Editing a minibinder against a Streptomyces oxidoreductase

The target was a TIGR03619 family F420-dependent LLM class oxidoreductase from Streptomyces, or possibly one domain of it: MATRLGLGLPQMRQYDLGKDVPDVARAAEGMGYESLWVFERALFPEPAVQGLYGIEGLPWPDEYRNVADPLVTLTLAAAATERAELGSSVLVAPLHVPFQLAKALASLDAASGGRAVAGFGTGWSHDEYAAASVRPFAERGQALDELIEVCRAVWGPDPVVYDGHLTKIASAVVGPKP

The starting design was a 71-residue minibinder: KKIKILNIDKDIGKKLKPIQVNIKSLSDLEKIKENFEKIKDEDFNDISFDADLDFSKDSKYIVNLYLIKDD

Structure prediction before any mutation:
């Protein structure tokens, strides 16, 4: 069994998103990196009440003052590559409307020829939750569960039917499909 | 087929544990790949990548490396 090496894409403050993401993605794939990864950091609190990862005293790195959207970043990488998997580690599930995220991931997968890898987590940042979350922090597990259910329904056969807490689809065709 | 879903019930990193490295230029990524091919799986926790040591103080890029142990 061989361990494979994947590379994080240049999402952060010091990078030129439009140039560095495609350049790094193309170069990494040419060098044999088999997967390319993004993370989600929606904002930089100032002042920070929580340490990074919710760990008391852990500083926020200066480069996180500007972190590009993970799906936009993956899409730039998708256009520049042919074979590398395009993954998130992770998308913070409660920061997204489930139907919209499911559709965006399916679109990325279609645009990349089936290379999307969806890493999901619940996140830890109360500031990000206050800014963007569709559910309270205490319900983050349920938000993640519904996102996964919605993804499976939306990516599954038409017509799509789903009735959940955040998402209601009476009967619809939804594409593209993975 | 279907989009792979990872880490659905657990903290990030248990399956995809990143190693953060500092590099000066994109050519350093090739050196990292070459050095990676020389390293046994159990040694990754104890090894600094050669490309980063010479340029860490002058590095232009801070990059995450992901170790993927499939099958």
């Amino acid at each position: 069994m061989a361990t494979r090496l994947g590379l994080g894409l240049p999402q952060m403050r010091q990078y030129d998103l439009g140039k560095d993401v495609p350049d790094v993605a193309r170069a990494a794939e040419g060098m044999g990196y088999e997967s390319l990864w993004v993370f989600e950091r929606a904002l930089f609190p100032e002042p920070a009440v929580q340490g990074l990862y919710g760990i008391e005293g852990l500083p926020w790195p200066d480069e996180y003052r500007n972190v590009a959207d993970p799906l936009v970043t993956l899409t730039l990488a998708a256009a520049a590559t042919e074979r590398a998997e395009l993954g998130s580690s992770v998308l913070v599930a409660p920061l997204h409307v489930p139907f919209q995220l499911a559709k965006a991931l399916a679109s990325l997968d279609a645009a990349s020829g089936g290379r999307a890898v969806a890493g999901f987590g619940t996140g830890w940042s109360h500031d990000e939750y206050a800014a963007a979350s569709v559910r309270p922090f205490a319900e983050r597990g349920q938000a993640l569960d519904e996102l996964i259910e919605v993804c499976r329904a939306v990516w599954g056969p038409d017509p799509v039917v789903y009735d959940g807490h955040l998402t209601k689809i009476a009967s619809a065709v939804v594409g593209p499909k993975p | 087929k279907k989009i792979k879903i990872l880490n659905i019930d657990k903290d990030i990193g248990k399956k995809l544990k990143p190693i953060q490295v500092n590099i000066k230029s994109l050519s350093d990524l090739e050196k990292i790949k070459e050095n990676f091919e020389k390293i046994k799986d159990e040694d990754f926790n104890d090894i600094s990548f050669d490309a980063d040591l010479d340029f860490s103080k002058d590095s232009k890029y801070i990059v995450n490396l992901y170790l993927i142990k499939d099958d």

All structures and binding outcomes here were computed, not measured.

The site offered open strand edges flanked by hydrophobic side chains. The binder's first strand hydrogen-bonded to the backbone of target Ala118 and Phe120, with binder Ile3 and Ile5 resting against target Trp155. Its third strand paired with target Arg4, Gly6 and Gly8, and its helix lay across target Leu7, Met31 and Tyr33. Each mutant was made from, and compared with, the best design so far, called the template.

The first mutant, Ile12Val/Leu26Val, left computed binding about the same. Binder Val12 found target Trp124, where isoleucine had had no lasting partner. In the helix, the shorter Val26 gave up target Val24 and only grazed Ala27 and Met31. Gain and loss may have cancelled, and the starting design remained the template.

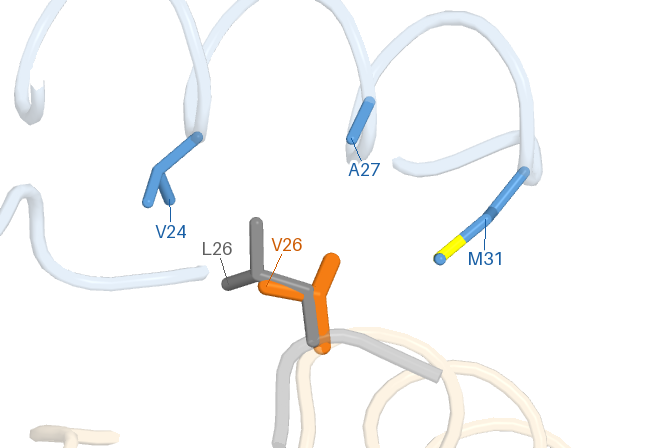
Leu26Val beside target Val24, Ala27 and Met31, with the old side chain gray, the new one orange and target residues blue. The close-ups each come from a single predicted structure, whose polar contacts are dashed; the text goes by what most predictions agree on, which may be fewer bonds.

Leu16Lys/Asp71Glu made no real difference to the modelled interaction. On the binder's second strand, Leu16 had leaned on target Trp37, whereas lysine found no stable contact. Terminal Glu71 was also unengaged. Binder Lys17 reached target Tyr53 and binder Asp70 bonded to the backbone of target Ala2, perhaps compensating. Neither edit was kept.

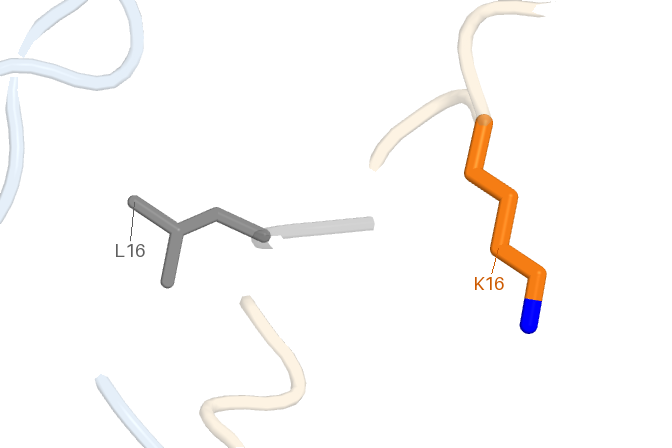
Leu16Lys, with the old binder laid onto the new pose and no target residue near enough to draw.

With Glu30Gln/Asp71Asn, computed binding held level and the template stayed. Gln30 in the binder's helix lay against target Met31 just as glutamate had, suggesting that this contact did not need a charge. The terminal edit removed only a faint touch on target Met1.

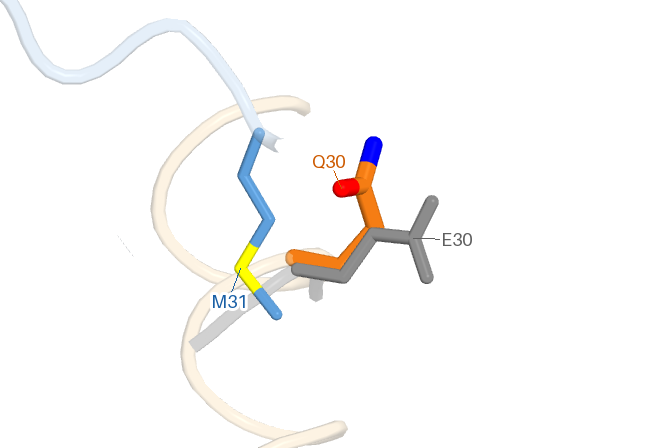
Glu30Gln next to target Met31.

Leu16Ala/Asn64His/Asp70Asn left the modelled interaction essentially unchanged and was set aside. On the third strand, binder His64 kept the hydrogen bond to target Gly8, as might be expected of a bond between backbones. Binder Asn70 replaced a salt bridge to target Arg4 with a hydrogen bond. Position 16 again let go of target Trp37 at no evident cost.

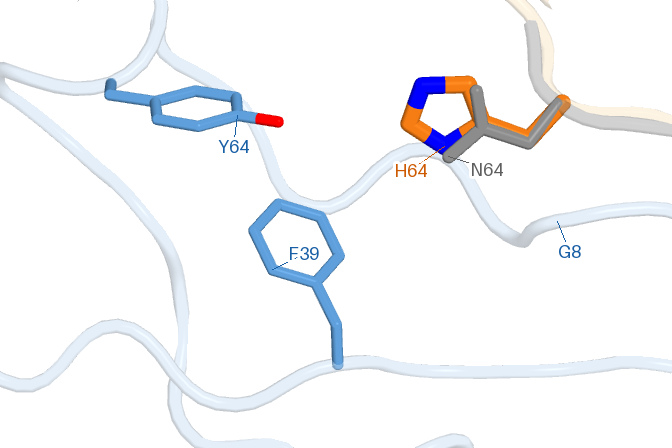
Asn64His with target Gly8, Phe39 and Tyr64.

Asn7Asp/Lys14Glu/Asn35Tyr sent computed binding up. On the first strand, binder Asn7 had brushed target Phe120, and aspartate added equally light touches on target Leu144 and Ile148. Positions 14 and 35 had no lasting target contact before or after, while binder Leu16 picked up target Ser89. These contacts did not explain the gain, and no one edit could be credited. All three entered the template.

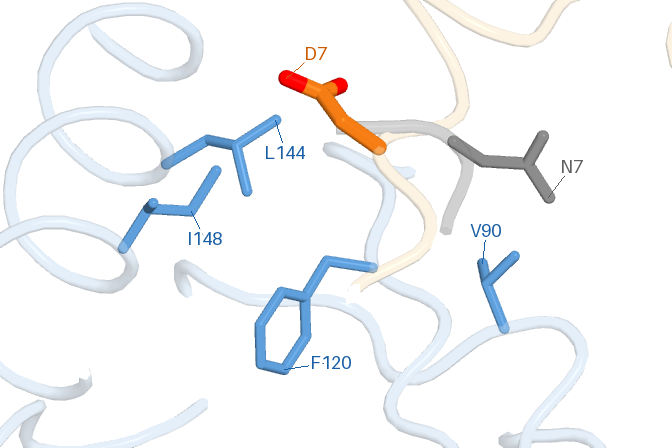
Asn7Asp among target Val90, Phe120, Leu144 and Ile148.

For Leu29Arg/Ile68Leu, the modelled interaction got much weaker. Leu29 in the binder's helix had nestled among target Leu7, Met31 and Tyr33. Arginine kept Met31 and the backbone hydrogen bond to Tyr33 but lost the other packing, and binder Lys33 lost its packing against target Gly32 and Tyr33. Binder Leu68 reproduced isoleucine's contacts with target Arg4 and Trp37, so the likelier cause was a long, charged side chain in a hydrophobic patch.

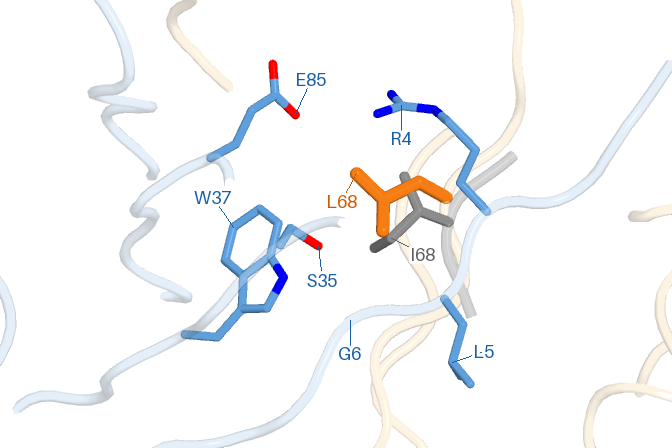
Ile68Leu with nearby target residues, including Arg4, Leu5 and Trp37.

Lys1Ala/Lys4Glu/Ile32Met lowered computed binding. Binder Glu4, just before the first strand, kept its backbone bond to target Ala118 but no longer rested on target Val117. It also put a negative charge near target Glu85, the lysine's salt-bridge partner in the starting design, so repulsion may have contributed. Binder positions 1 and 32 made only glancing contacts either way.

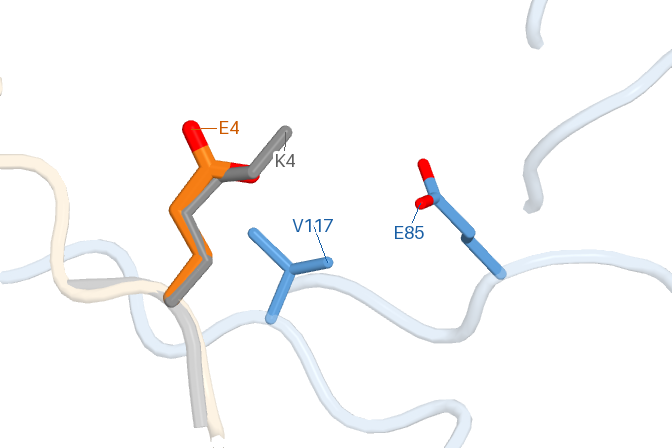
Lys4Glu near target Glu85 and Val117.

Leu67Tyr/Asp70Phe weakened the modelled interaction. In the binder's tail, Phe70 still lay against target Arg4 but could not form aspartate's salt bridge. Asparagine had been tolerated there earlier, so lost charge alone seemed an incomplete explanation. Tyr67 on the third strand remained only lightly engaged, while binder Phe36 lost target Thr3 and Arg4, suggesting that the new rings disturbed nearby packing.

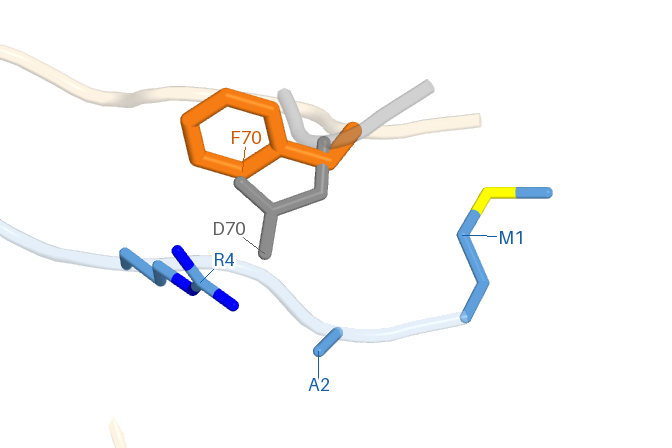
Asp70Phe beside target Met1, Ala2 and Arg4.

With Ile3Thr/Glu30Phe/Leu67His, computed binding went down. Binder Ile3 had filled a largely hydrophobic pocket formed by target Leu105, Asp109, Ala116, Trp155 and Pro178, and the smaller, polar threonine held none of it. The pose shifted, and binder Leu6 lost its packing and its backbone bond to target Phe120. Binder Phe30 only skimmed target Met31, and binder His67 stayed marginal. The vacated pocket was the most plausible cause, though it was not isolated.

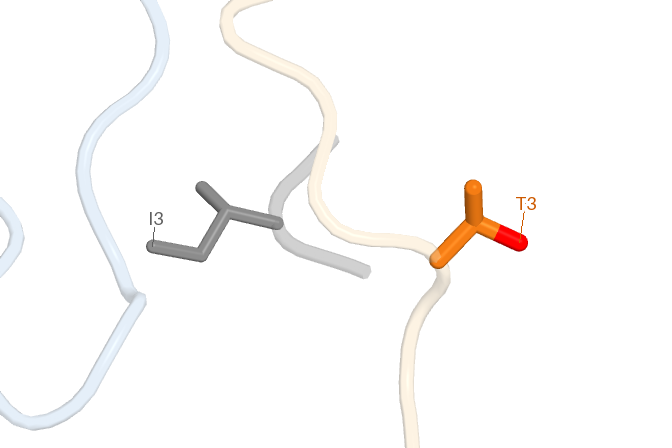
Ile3Thr, with the old binder laid onto the new pose and no target residue close enough to show.

Ile5Phe/Asp70Glu gave a weaker modelled interaction. Locally, both edits added contacts: binder Phe5 kept target Phe120 and Trp155 and reached Ala118, while binder Glu70 kept the salt bridge and engaged target Ala2. However, binder Leu6 and Ile8 lost their backbone bonds to target Phe120. The bulky ring may have pried the first strand away from its partner.

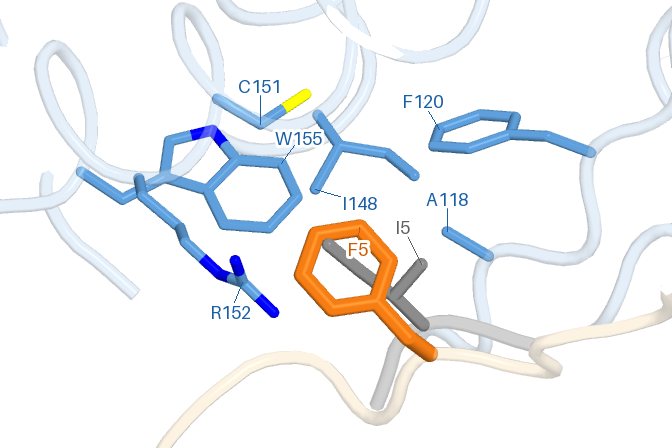
Ile5Phe among target residues including Ala118, Phe120, Ile148 and Trp155.

After Glu30Pro/Leu67Ser, computed binding fell. Binder Pro30 still met target Met31, and binder Ser67 still grazed target Thr3 and Arg4, but binder Phe36 lost its hold on those same residues. Proline tends to disrupt helices, and serine strips hydrophobic bulk from the strand, so either could have unsettled the binder's shape.

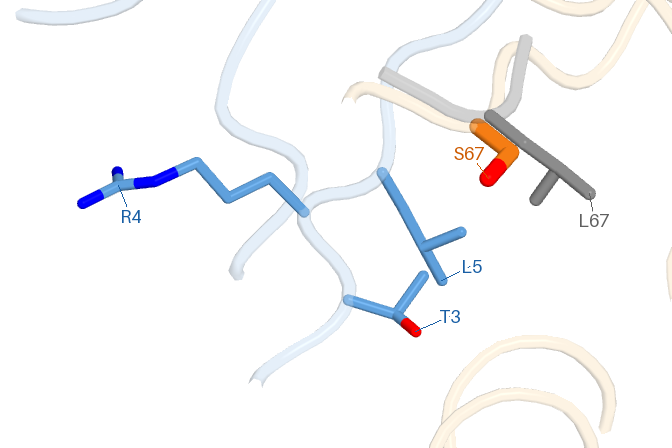
Leu67Ser alongside target Thr3, Arg4 and Leu5.

Glu30Asp/Leu67Asn made the modelled interaction weaker too. Binder Asp30 retained target Met31, while binder Asn67 lost a light touch on target Leu5. Binder Phe36 again came off target Thr3 and Arg4. Every replacement of binder Leu67 had accompanied a decline, hinting at a supporting role, although it was never edited alone.

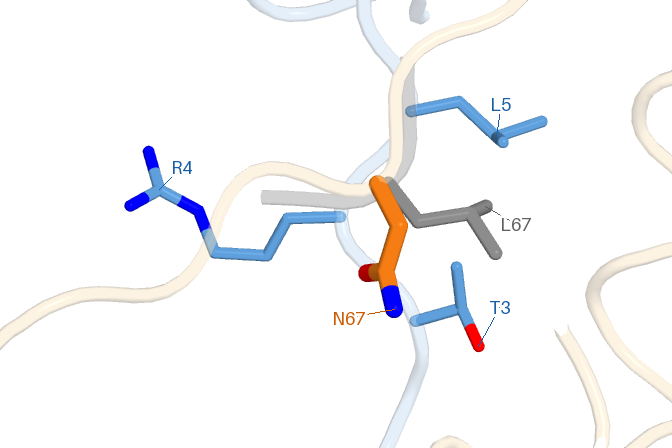
Leu67Asn alongside target Thr3, Arg4 and Leu5.

Asp9Leu/Leu29Val raised computed binding and became the template. In the loop after the first strand, binder Asp9 had hardly reached target Thr122, whereas leucine settled against hydrophobic target Leu144. Binder Val29 preserved the contacts with target Leu7, Met31 and Tyr33, so this patch appeared to accept a smaller nonpolar residue much more readily than arginine. Binder Ile5 also gained target Ile148. Either edit could have driven the improvement.

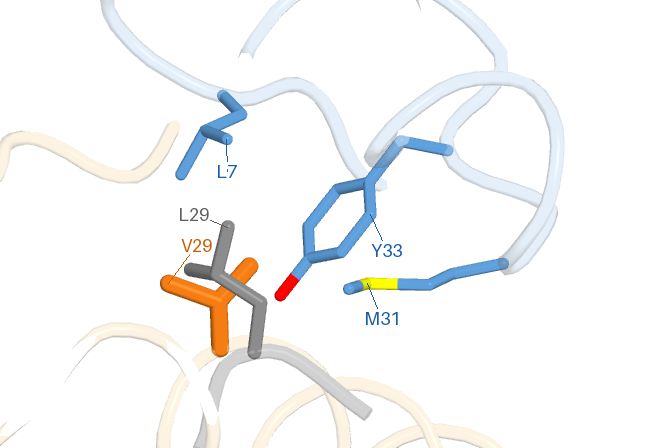
Leu29Val with target Leu7, Met31 and Tyr33.

With Leu9Asp/Asp11Leu, the modelled interaction got stronger, and both edits were carried forward. The restored binder Asp9 gave up target Leu144 but now hydrogen-bonded to both the backbone and side chain of target Thr122. Binder Ile8 gained packing against target Ser89, Val90 and Gly119. Position 11 had no steady partner in either form, yet aspartate at 9 was better engaged than it had been earlier, so Leu11 may have helped indirectly by reshaping the loop.

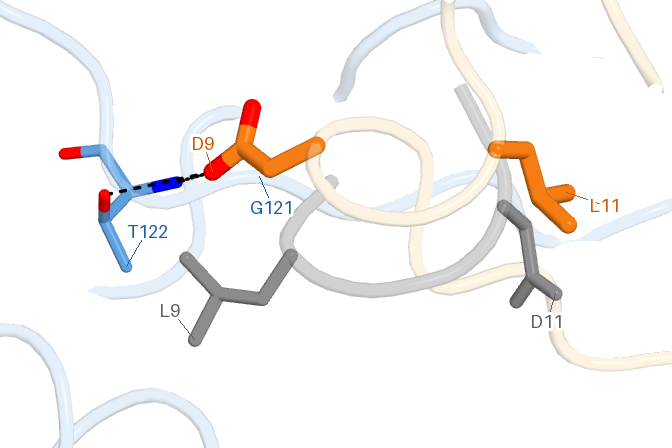
Leu9Asp/Asp11Leu near target Gly121 and Thr122, with the old binder laid onto the new pose.

Ile5Leu/Phe44Tyr brought computed binding down sharply. Binder Tyr44, in a loop, lay against target Thr3 as phenylalanine had. Leucine at binder position 5 kept target Phe120 and Trp155 but lost Ile148, and binder Ile8 stopped packing against target Phe120. Isoleucine branches next to the backbone and favors strands, which might explain why both leucine and phenylalanine fared poorly here. Still, the contact changes were modest for so large a drop.

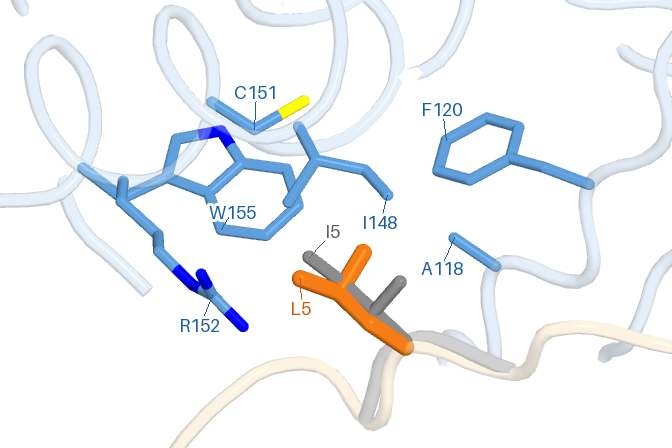
Ile5Leu among target residues including Phe120, Ile148 and Trp155.

Ile8Thr/Asp9His weakened the modelled interaction. Binder Thr8 kept target Val90, reached Gly121 and added a hydrogen bond to the Phe120 backbone, but lost packing against target Ser89, Gly119 and Phe120. Binder His9 exchanged the hydrogen bonds to target Thr122 for a faint touch on target Leu144. The new contacts apparently could not repay those losses.

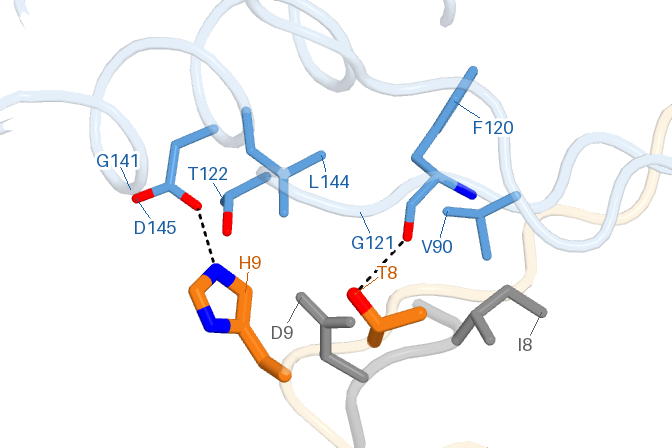
Ile8Thr/Asp9His with target residues including Val90, Phe120, Thr122 and Leu144.

The best design overall was the template produced by Leu9Asp/Asp11Leu. It differed from the start by Asn7Asp/Asp11Leu/Lys14Glu/Leu29Val/Asn35Tyr, with far stronger computed binding and a confidently predicted interface.

Its sequence was: KKIKILDIDKLIGEKLKPIQVNIKSLSDVEKIKEYFEKIKDEDFNDISFDADLDFSKDSKYIVNLYLIKDD

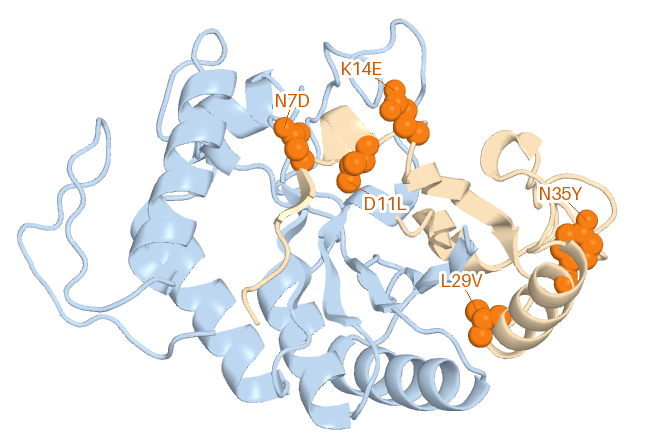
The final complex, with the target pale blue, the binder pale orange and side chains that differ from the start as orange spheres.

For this target, the predictions favored a binder that paired with both strand edges, using positions 4, 6 and 8 against target Ala118 and Phe120, and positions 64, 66 and 68 against target Gly8, Gly6 and Arg4. They favored isoleucine at binder positions 3, 5 and 8 for hydrophobic packing, an aspartate at 9 placed to bond with target Thr122, and valine or leucine at 29. Binder Leu6, Tyr66 and Ile68 covered target Trp37, while binder Phe36 covered the target's first strand. Binder positions 16, 64 and 71 tolerated the changes tried, as did 30 and 70 when an acid became its amide.

The changes to avoid, all inferred from mutants with several edits, were polar residues at binder positions 3 and 8, a negative charge at 4, leucine or phenylalanine at 5, arginine at 29 and replacement of Leu67. Added side-chain contact was not favored when it came at the expense of backbone pairing.